Engineer: The target is the bacterial FdxN element excision controlling factor protein, possibly one domain of it: MIKNNKMEKLERYRTCIKQLLTDYASLSPSDGEAETELVFDTDRDHYQVVYTGWKNRKPMYGCVLHLDIKGEKIWIQHDGTEIGIADELVKLGVPKSDIVLAFHEPLIRWYTGFAVG

The starting nanobody, numbered sequentially along its chain, is: DVQLVESGGGLVQAGGSLRLSCAASGFTFSNWSMYWGRQAPGKGREWVSGIRFFRGTTYYADSVKGRFTISRDNAKNTLYLQMNNLKPEDTALYYCARPIAGNSKSYYWGQGTQVTVSS

Analyst: All structures and binding outcomes here are predicted rather than measured.

Engineer: The first mutant is Y35G, in CDR1. The binder's Tyr35 hydrogen-bonds to target Asp23 and rests against Leu27. What happens?

Analyst: It ranks worse than the starting design, which remains the template. No reliable pose emerges, but glycine presumably leaves a gap where the ring covered the target's helix.

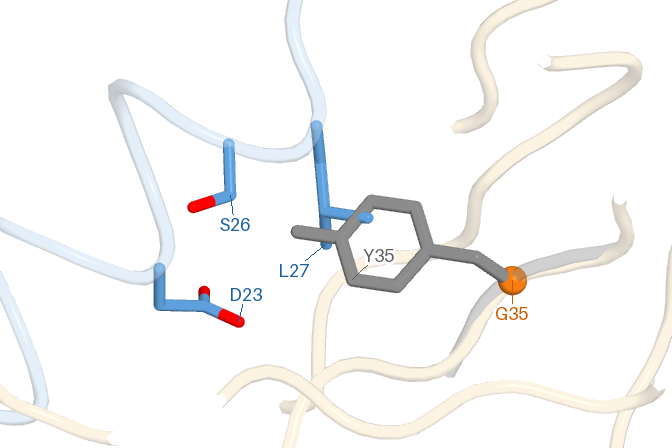
Y35G beside target Asp23, Ser26 and Leu27, with the old side chain gray, the new residue orange and target residues blue. Dashes in these pictures mark polar contacts in a single prediction; the discussion ignores those that don't recur across predictions.

Engineer: And W32P? Trp32, in the same loop, lies against target Gln19.

Analyst: Computed binding goes down, and the mutant's placement is uncertain. Proline removes a broad aromatic surface and restricts the backbone, and either could be responsible.

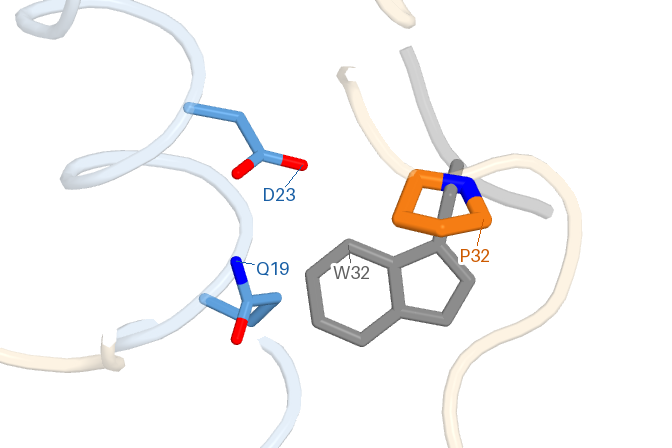
W32P with target Gln19 and Asp23.

Engineer: In CDR3, Tyr107 contacts target Ser26. How does Y107N fare?

Analyst: It ranks far worse, with no convincing bound arrangement. The Ser26 contact alone hardly explains so large a drop, so the ring may also support the shape of CDR3.

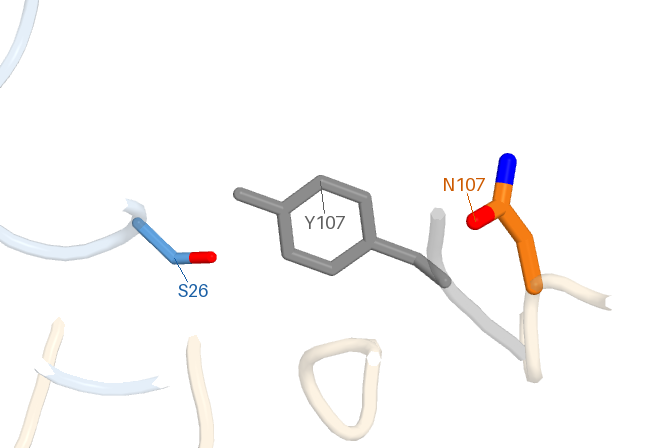
Y107N laid onto the template's pose, next to target Ser26.

Engineer: What about F54K? Phe54 in CDR2 lies across target Asp87, Glu88 and Lys91.

Analyst: It is predicted to be deleterious, and the new contacts are unresolved. Lysine might seem suited to the two acids, but target Lys91 could repel it. A ring probably does better at covering the carbon portions of these charged side chains.

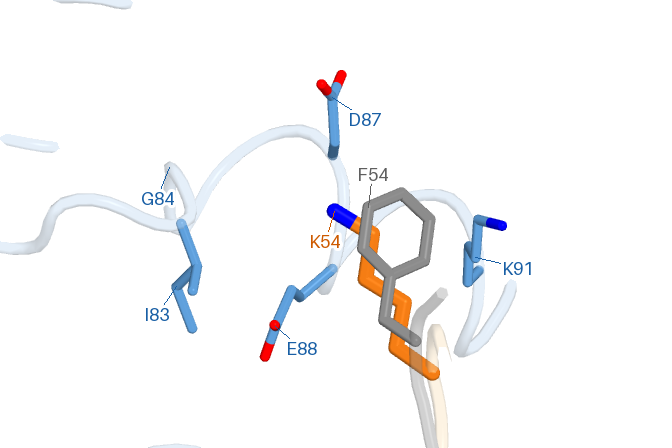
F54K near target Ile83, Asp87, Glu88 and Lys91.

Engineer: Asn31 in CDR1 makes a backbone hydrogen bond with target Gln19, hydrogen-bonds to Lys91 and touches Leu92. What does N31S do?

Analyst: This mutant ranks worse and has no dependable pose. Serine can hydrogen-bond too, but may be too short to reach target Lys91 and Leu92.

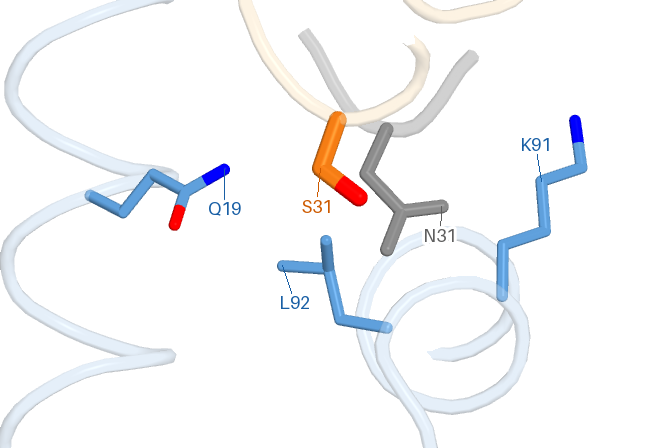
N31S with target Gln19, Lys91 and Leu92.

Engineer: The next mutant changes that same asparagine, pairing N31Q with R55Q. Arg55 in CDR2 only grazes target Asp87.

Analyst: Computed binding falls sharply, and the nanobody cannot be placed with confidence. Together with the serine result, this suggests that position 31 suits asparagine's particular length, though the loss of the binder's arginine could also contribute.

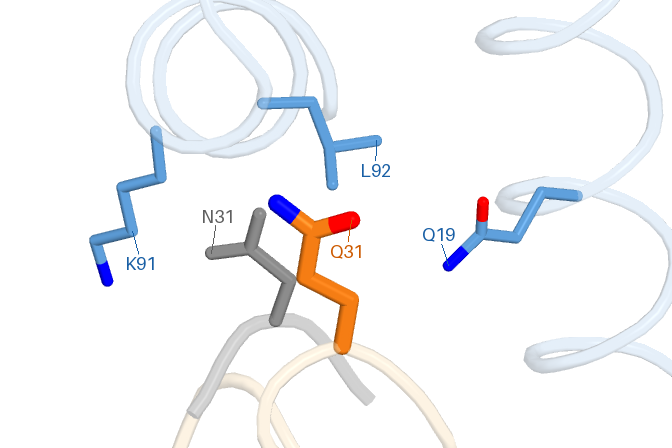
N31Q among target Gln19, Lys91 and Leu92.

Engineer: Phe53 in CDR2 sits among target Leu20, Glu88, Lys91 and Leu92. What comes of F53Y?

Analyst: It is predicted to be neutral, so the template keeps phenylalanine. Tyrosine retains the contacts with target Leu20, Lys91 and Leu92 and hydrogen-bonds to Glu88. Binder Phe54 also reaches target Ile83, and binder Ser104 meets Ala25. The new bond may only repay the cost of taking water away from the hydroxyl.

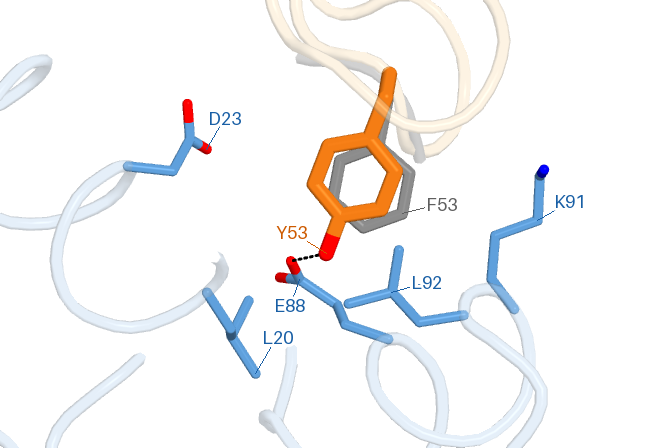
F53Y surrounded by target Leu20, Asp23, Glu88, Lys91 and Leu92.

Engineer: How about P99G with Y107T, both in CDR3? Pro99 lightly brushes target Asp23 and Ser26, and Tyr107 leans on Ser26.

Analyst: The pair ranks far worse, leaving no trustworthy pose. Glycine may loosen the loop, while threonine cannot replace an aromatic ring. Their effects are not separable, although both mutants lacking Tyr107 suffer badly.

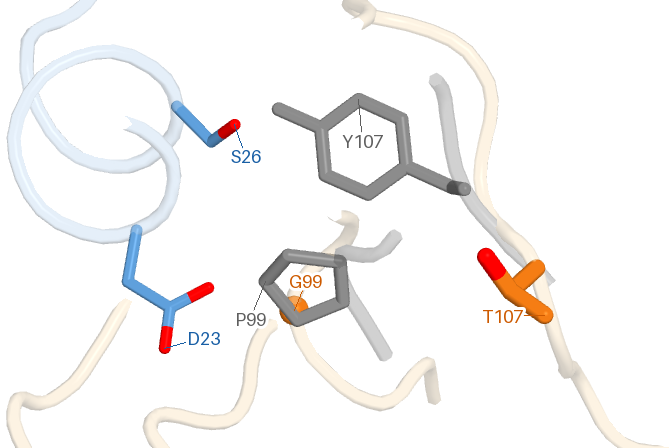
P99G and Y107T beside target Asp23 and Ser26.

Engineer: Ala101, also in CDR3, touches target Lys18 and Gln19. How does A101I fare?

Analyst: It ranks better and becomes the template. Ile101 touches the same residues, probably covering more of their carbon stems with its larger nonpolar side chain. Elsewhere, binder Arg52 gains contact with target Ile83, and binder Ser104 with Ala25.

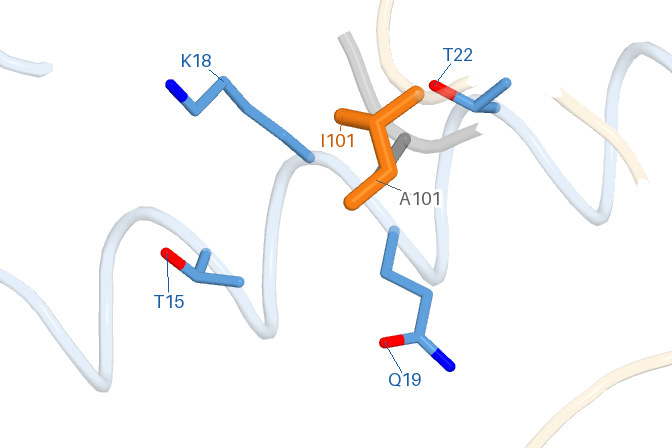
A101I with target Thr15, Lys18, Gln19 and Thr22.

Engineer: Next, S33R comes with F53Y. Ser33 in CDR1 hydrogen-bonds to target Asp23, and binder Phe53 still sits among Leu20, Glu88, Lys91 and Leu92.

Analyst: That combination is predicted to be strongly deleterious, with no clear binding geometry. Since F53Y was neutral on the earlier template, suspicion falls on arginine, which may be too bulky for serine's place.

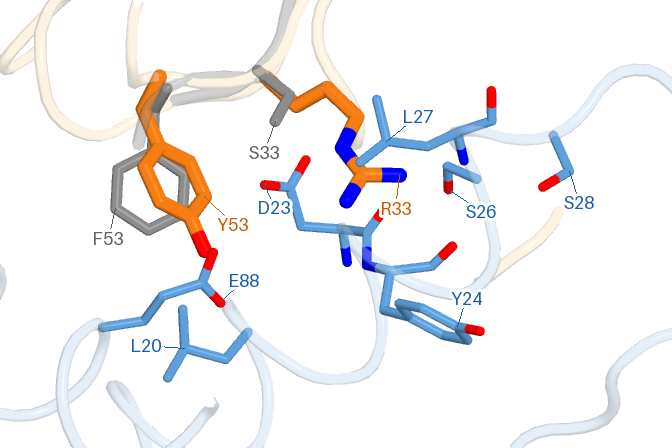
S33R and F53Y laid onto the template's pose, near target Leu20, Asp23, Leu27 and Glu88.

Engineer: And F53Y alone, starting from those same contacts on the Ile101 template?

Analyst: Computed binding is essentially unchanged, and the mutation is not kept. Tyr53 again preserves the packing against target Leu20, Lys91 and Leu92 and bonds to Glu88, while binder Arg52 loses touch with Ile83. This points to S33R as the main liability in the preceding pair.

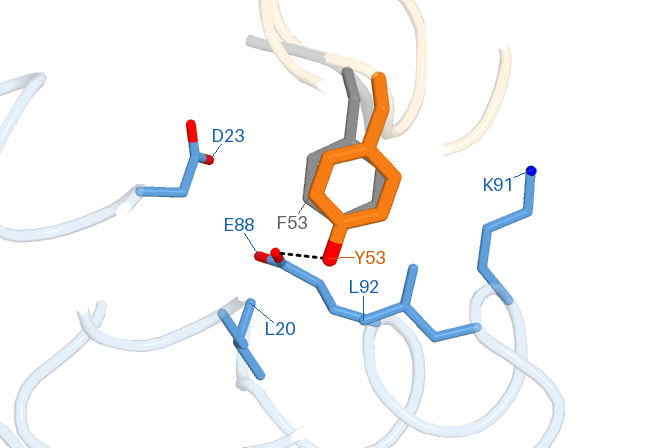
F53Y with target Leu20, Asp23, Glu88, Lys91 and Leu92.

Engineer: In this template, binder Tyr35 hydrogen-bonds to the side chain and backbone of target Asp23 and lies against Ser26 and Leu27. What does Y35H do?

Analyst: Computed binding goes up, and His35 joins Ile101 in the template. It stays against target Ser26 and Leu27 but gives up the Asp23 bonds. Backbone hydrogen bonds appear between binder Ser30 and target Lys91 and between binder Ser33 and target Asp23, while binder Arg52 leaves Ile83. The smaller ring may let CDR1 settle closer while keeping packing that glycine cannot supply.

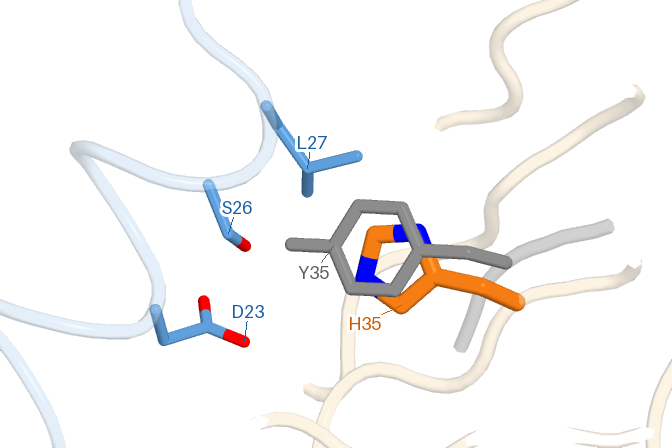
Y35H beside target Asp23, Ser26 and Leu27.

Engineer: What about R52K with S104L? Arg52 in CDR2 forms salt bridges with target Asp23 and Glu88 and touches Leu27. Ser104 in CDR3 contacts target Ala25.

Analyst: Together they are predicted to be beneficial, and both enter the template. Lys52 keeps the salt bridges and the Leu27 contact, while Leu104 reaches target Leu38 as well as Ala25. A salt bridge between binder Lys105 and target Glu35 disappears. Added hydrophobic packing is a plausible explanation, but neither mutation appears alone, so neither can take the credit.

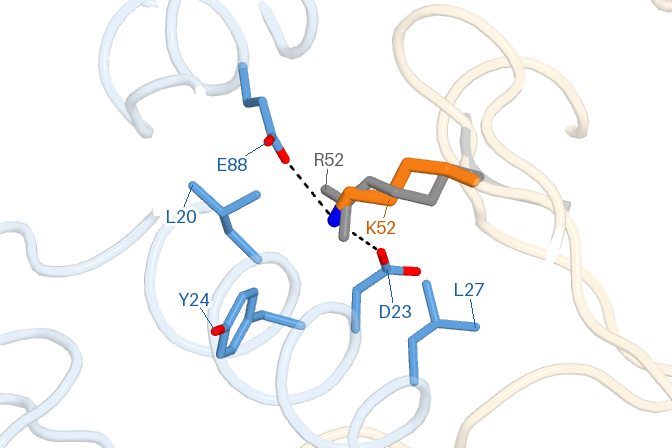
R52K near target Asp23, Tyr24, Leu27 and Glu88.

Engineer: Tyr59 in CDR2 rests on target Leu27. How does Y59T compare?

Analyst: It ranks worse, so tyrosine stays. Threonine scarcely reaches Leu27, probably leaving more of that hydrophobic side chain exposed.

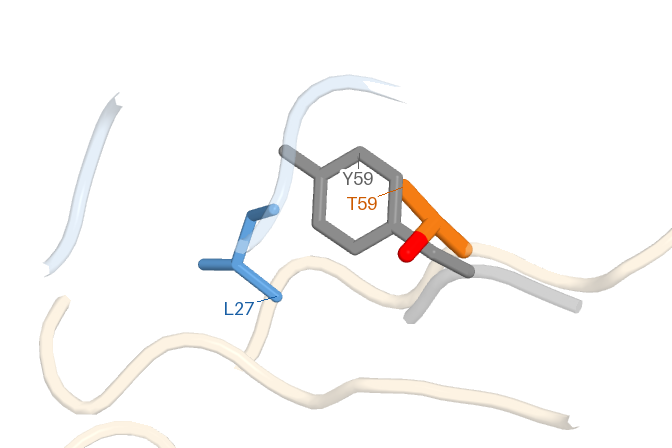
Y59T next to target Leu27.

Engineer: Another mutant combines S30Q and K52W. Ser30 in CDR1 has its backbone bond with target Lys91, and binder Lys52 bridges Asp23 and Glu88 while touching Leu27.

Analyst: Computed binding drops. Gln30 only skims target Lys91, and Trp52 lies against target Leu27, Ile83 and Glu88 without salt bridges. Binder Ser33 gains contact with Leu27, but binder Asn31 loses its bond to Lys91 and binder Phe53 its contact with Glu88. The missing positive charge is a likely cause, though S30Q may share the blame.

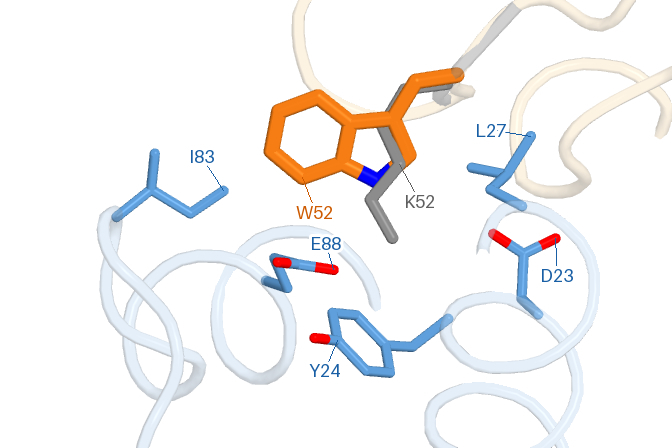
K52W with target Asp23, Tyr24, Leu27, Ile83 and Glu88.

Engineer: And K52I alone, replacing that same lysine between target Asp23 and Glu88?

Analyst: It ranks far worse, and the template stands. Ile52 retains only the contact with target Leu27. Binder Ser30 and Asn31 lose their bonds to Lys91, and binder Phe53 parts from Asp23. New contacts do not compensate: binder Ser33 meets Leu27, binder Leu104 meets Ser26, and binder Tyr107 bonds to the Ser26 backbone. Both uncharged replacements remove the acids' partner, and tryptophan's broader packing may recover some of that loss.

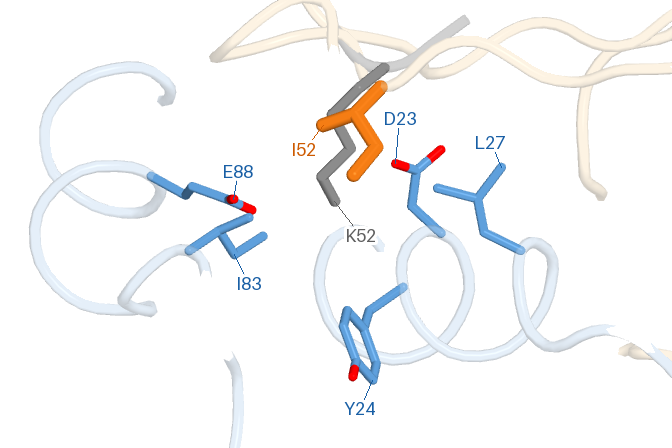
K52I with target Asp23, Tyr24, Leu27, Ile83 and Glu88.

Engineer: Which design ranks best overall?

Analyst: The template carrying Y35H, R52K, A101I and S104L. It ranks far better than the start and has a confidently predicted interface, in which His35 also hydrogen-bonds to target Ser26. Its sequence is: DVQLVESGGGLVQAGGSLRLSCAASGFTFSNWSMHWGRQAPGKGREWVSGIKFFRGTTYYADSVKGRFTISRDNAKNTLYLQMNNLKPEDTALYYCARPIIGNLKSYYWGQGTQVTVSS

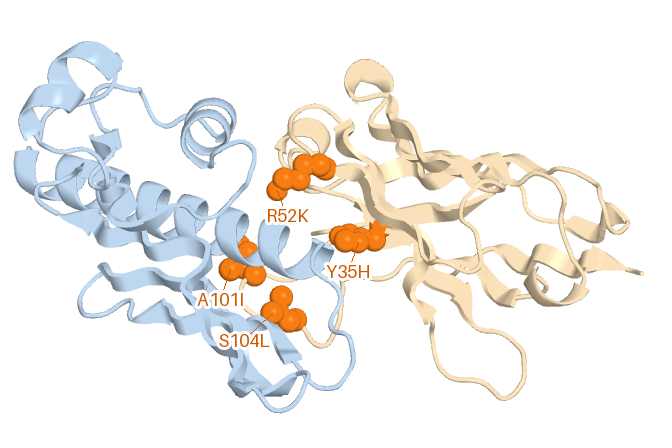
The final complex, with the target pale blue, the binder pale orange and the side chains that differ from the start as orange spheres.

Engineer: So what does this target want from a binder?

Analyst: The predictions favor a positive charge at binder position 52, bridging target Asp23 and Glu88, with close packing around it. That means phenylalanine or tyrosine at 53 against target Leu20 and Leu92, phenylalanine at 54 over Asp87, Glu88 and Lys91, and tyrosines at 59 and 107 on Leu27 and Ser26 respectively. In CDR1 they favor compact polar residues, Asn31, Ser33 and His35, alongside Trp32. In CDR3 they favor nonpolar bulk, with isoleucine at 101 and possibly leucine at 104.

They disfavor removing the charge at 52, trading the interface's aromatic rings for small or charged residues, changing the length of Asn31 and, most likely, crowding position 33 with a long side chain.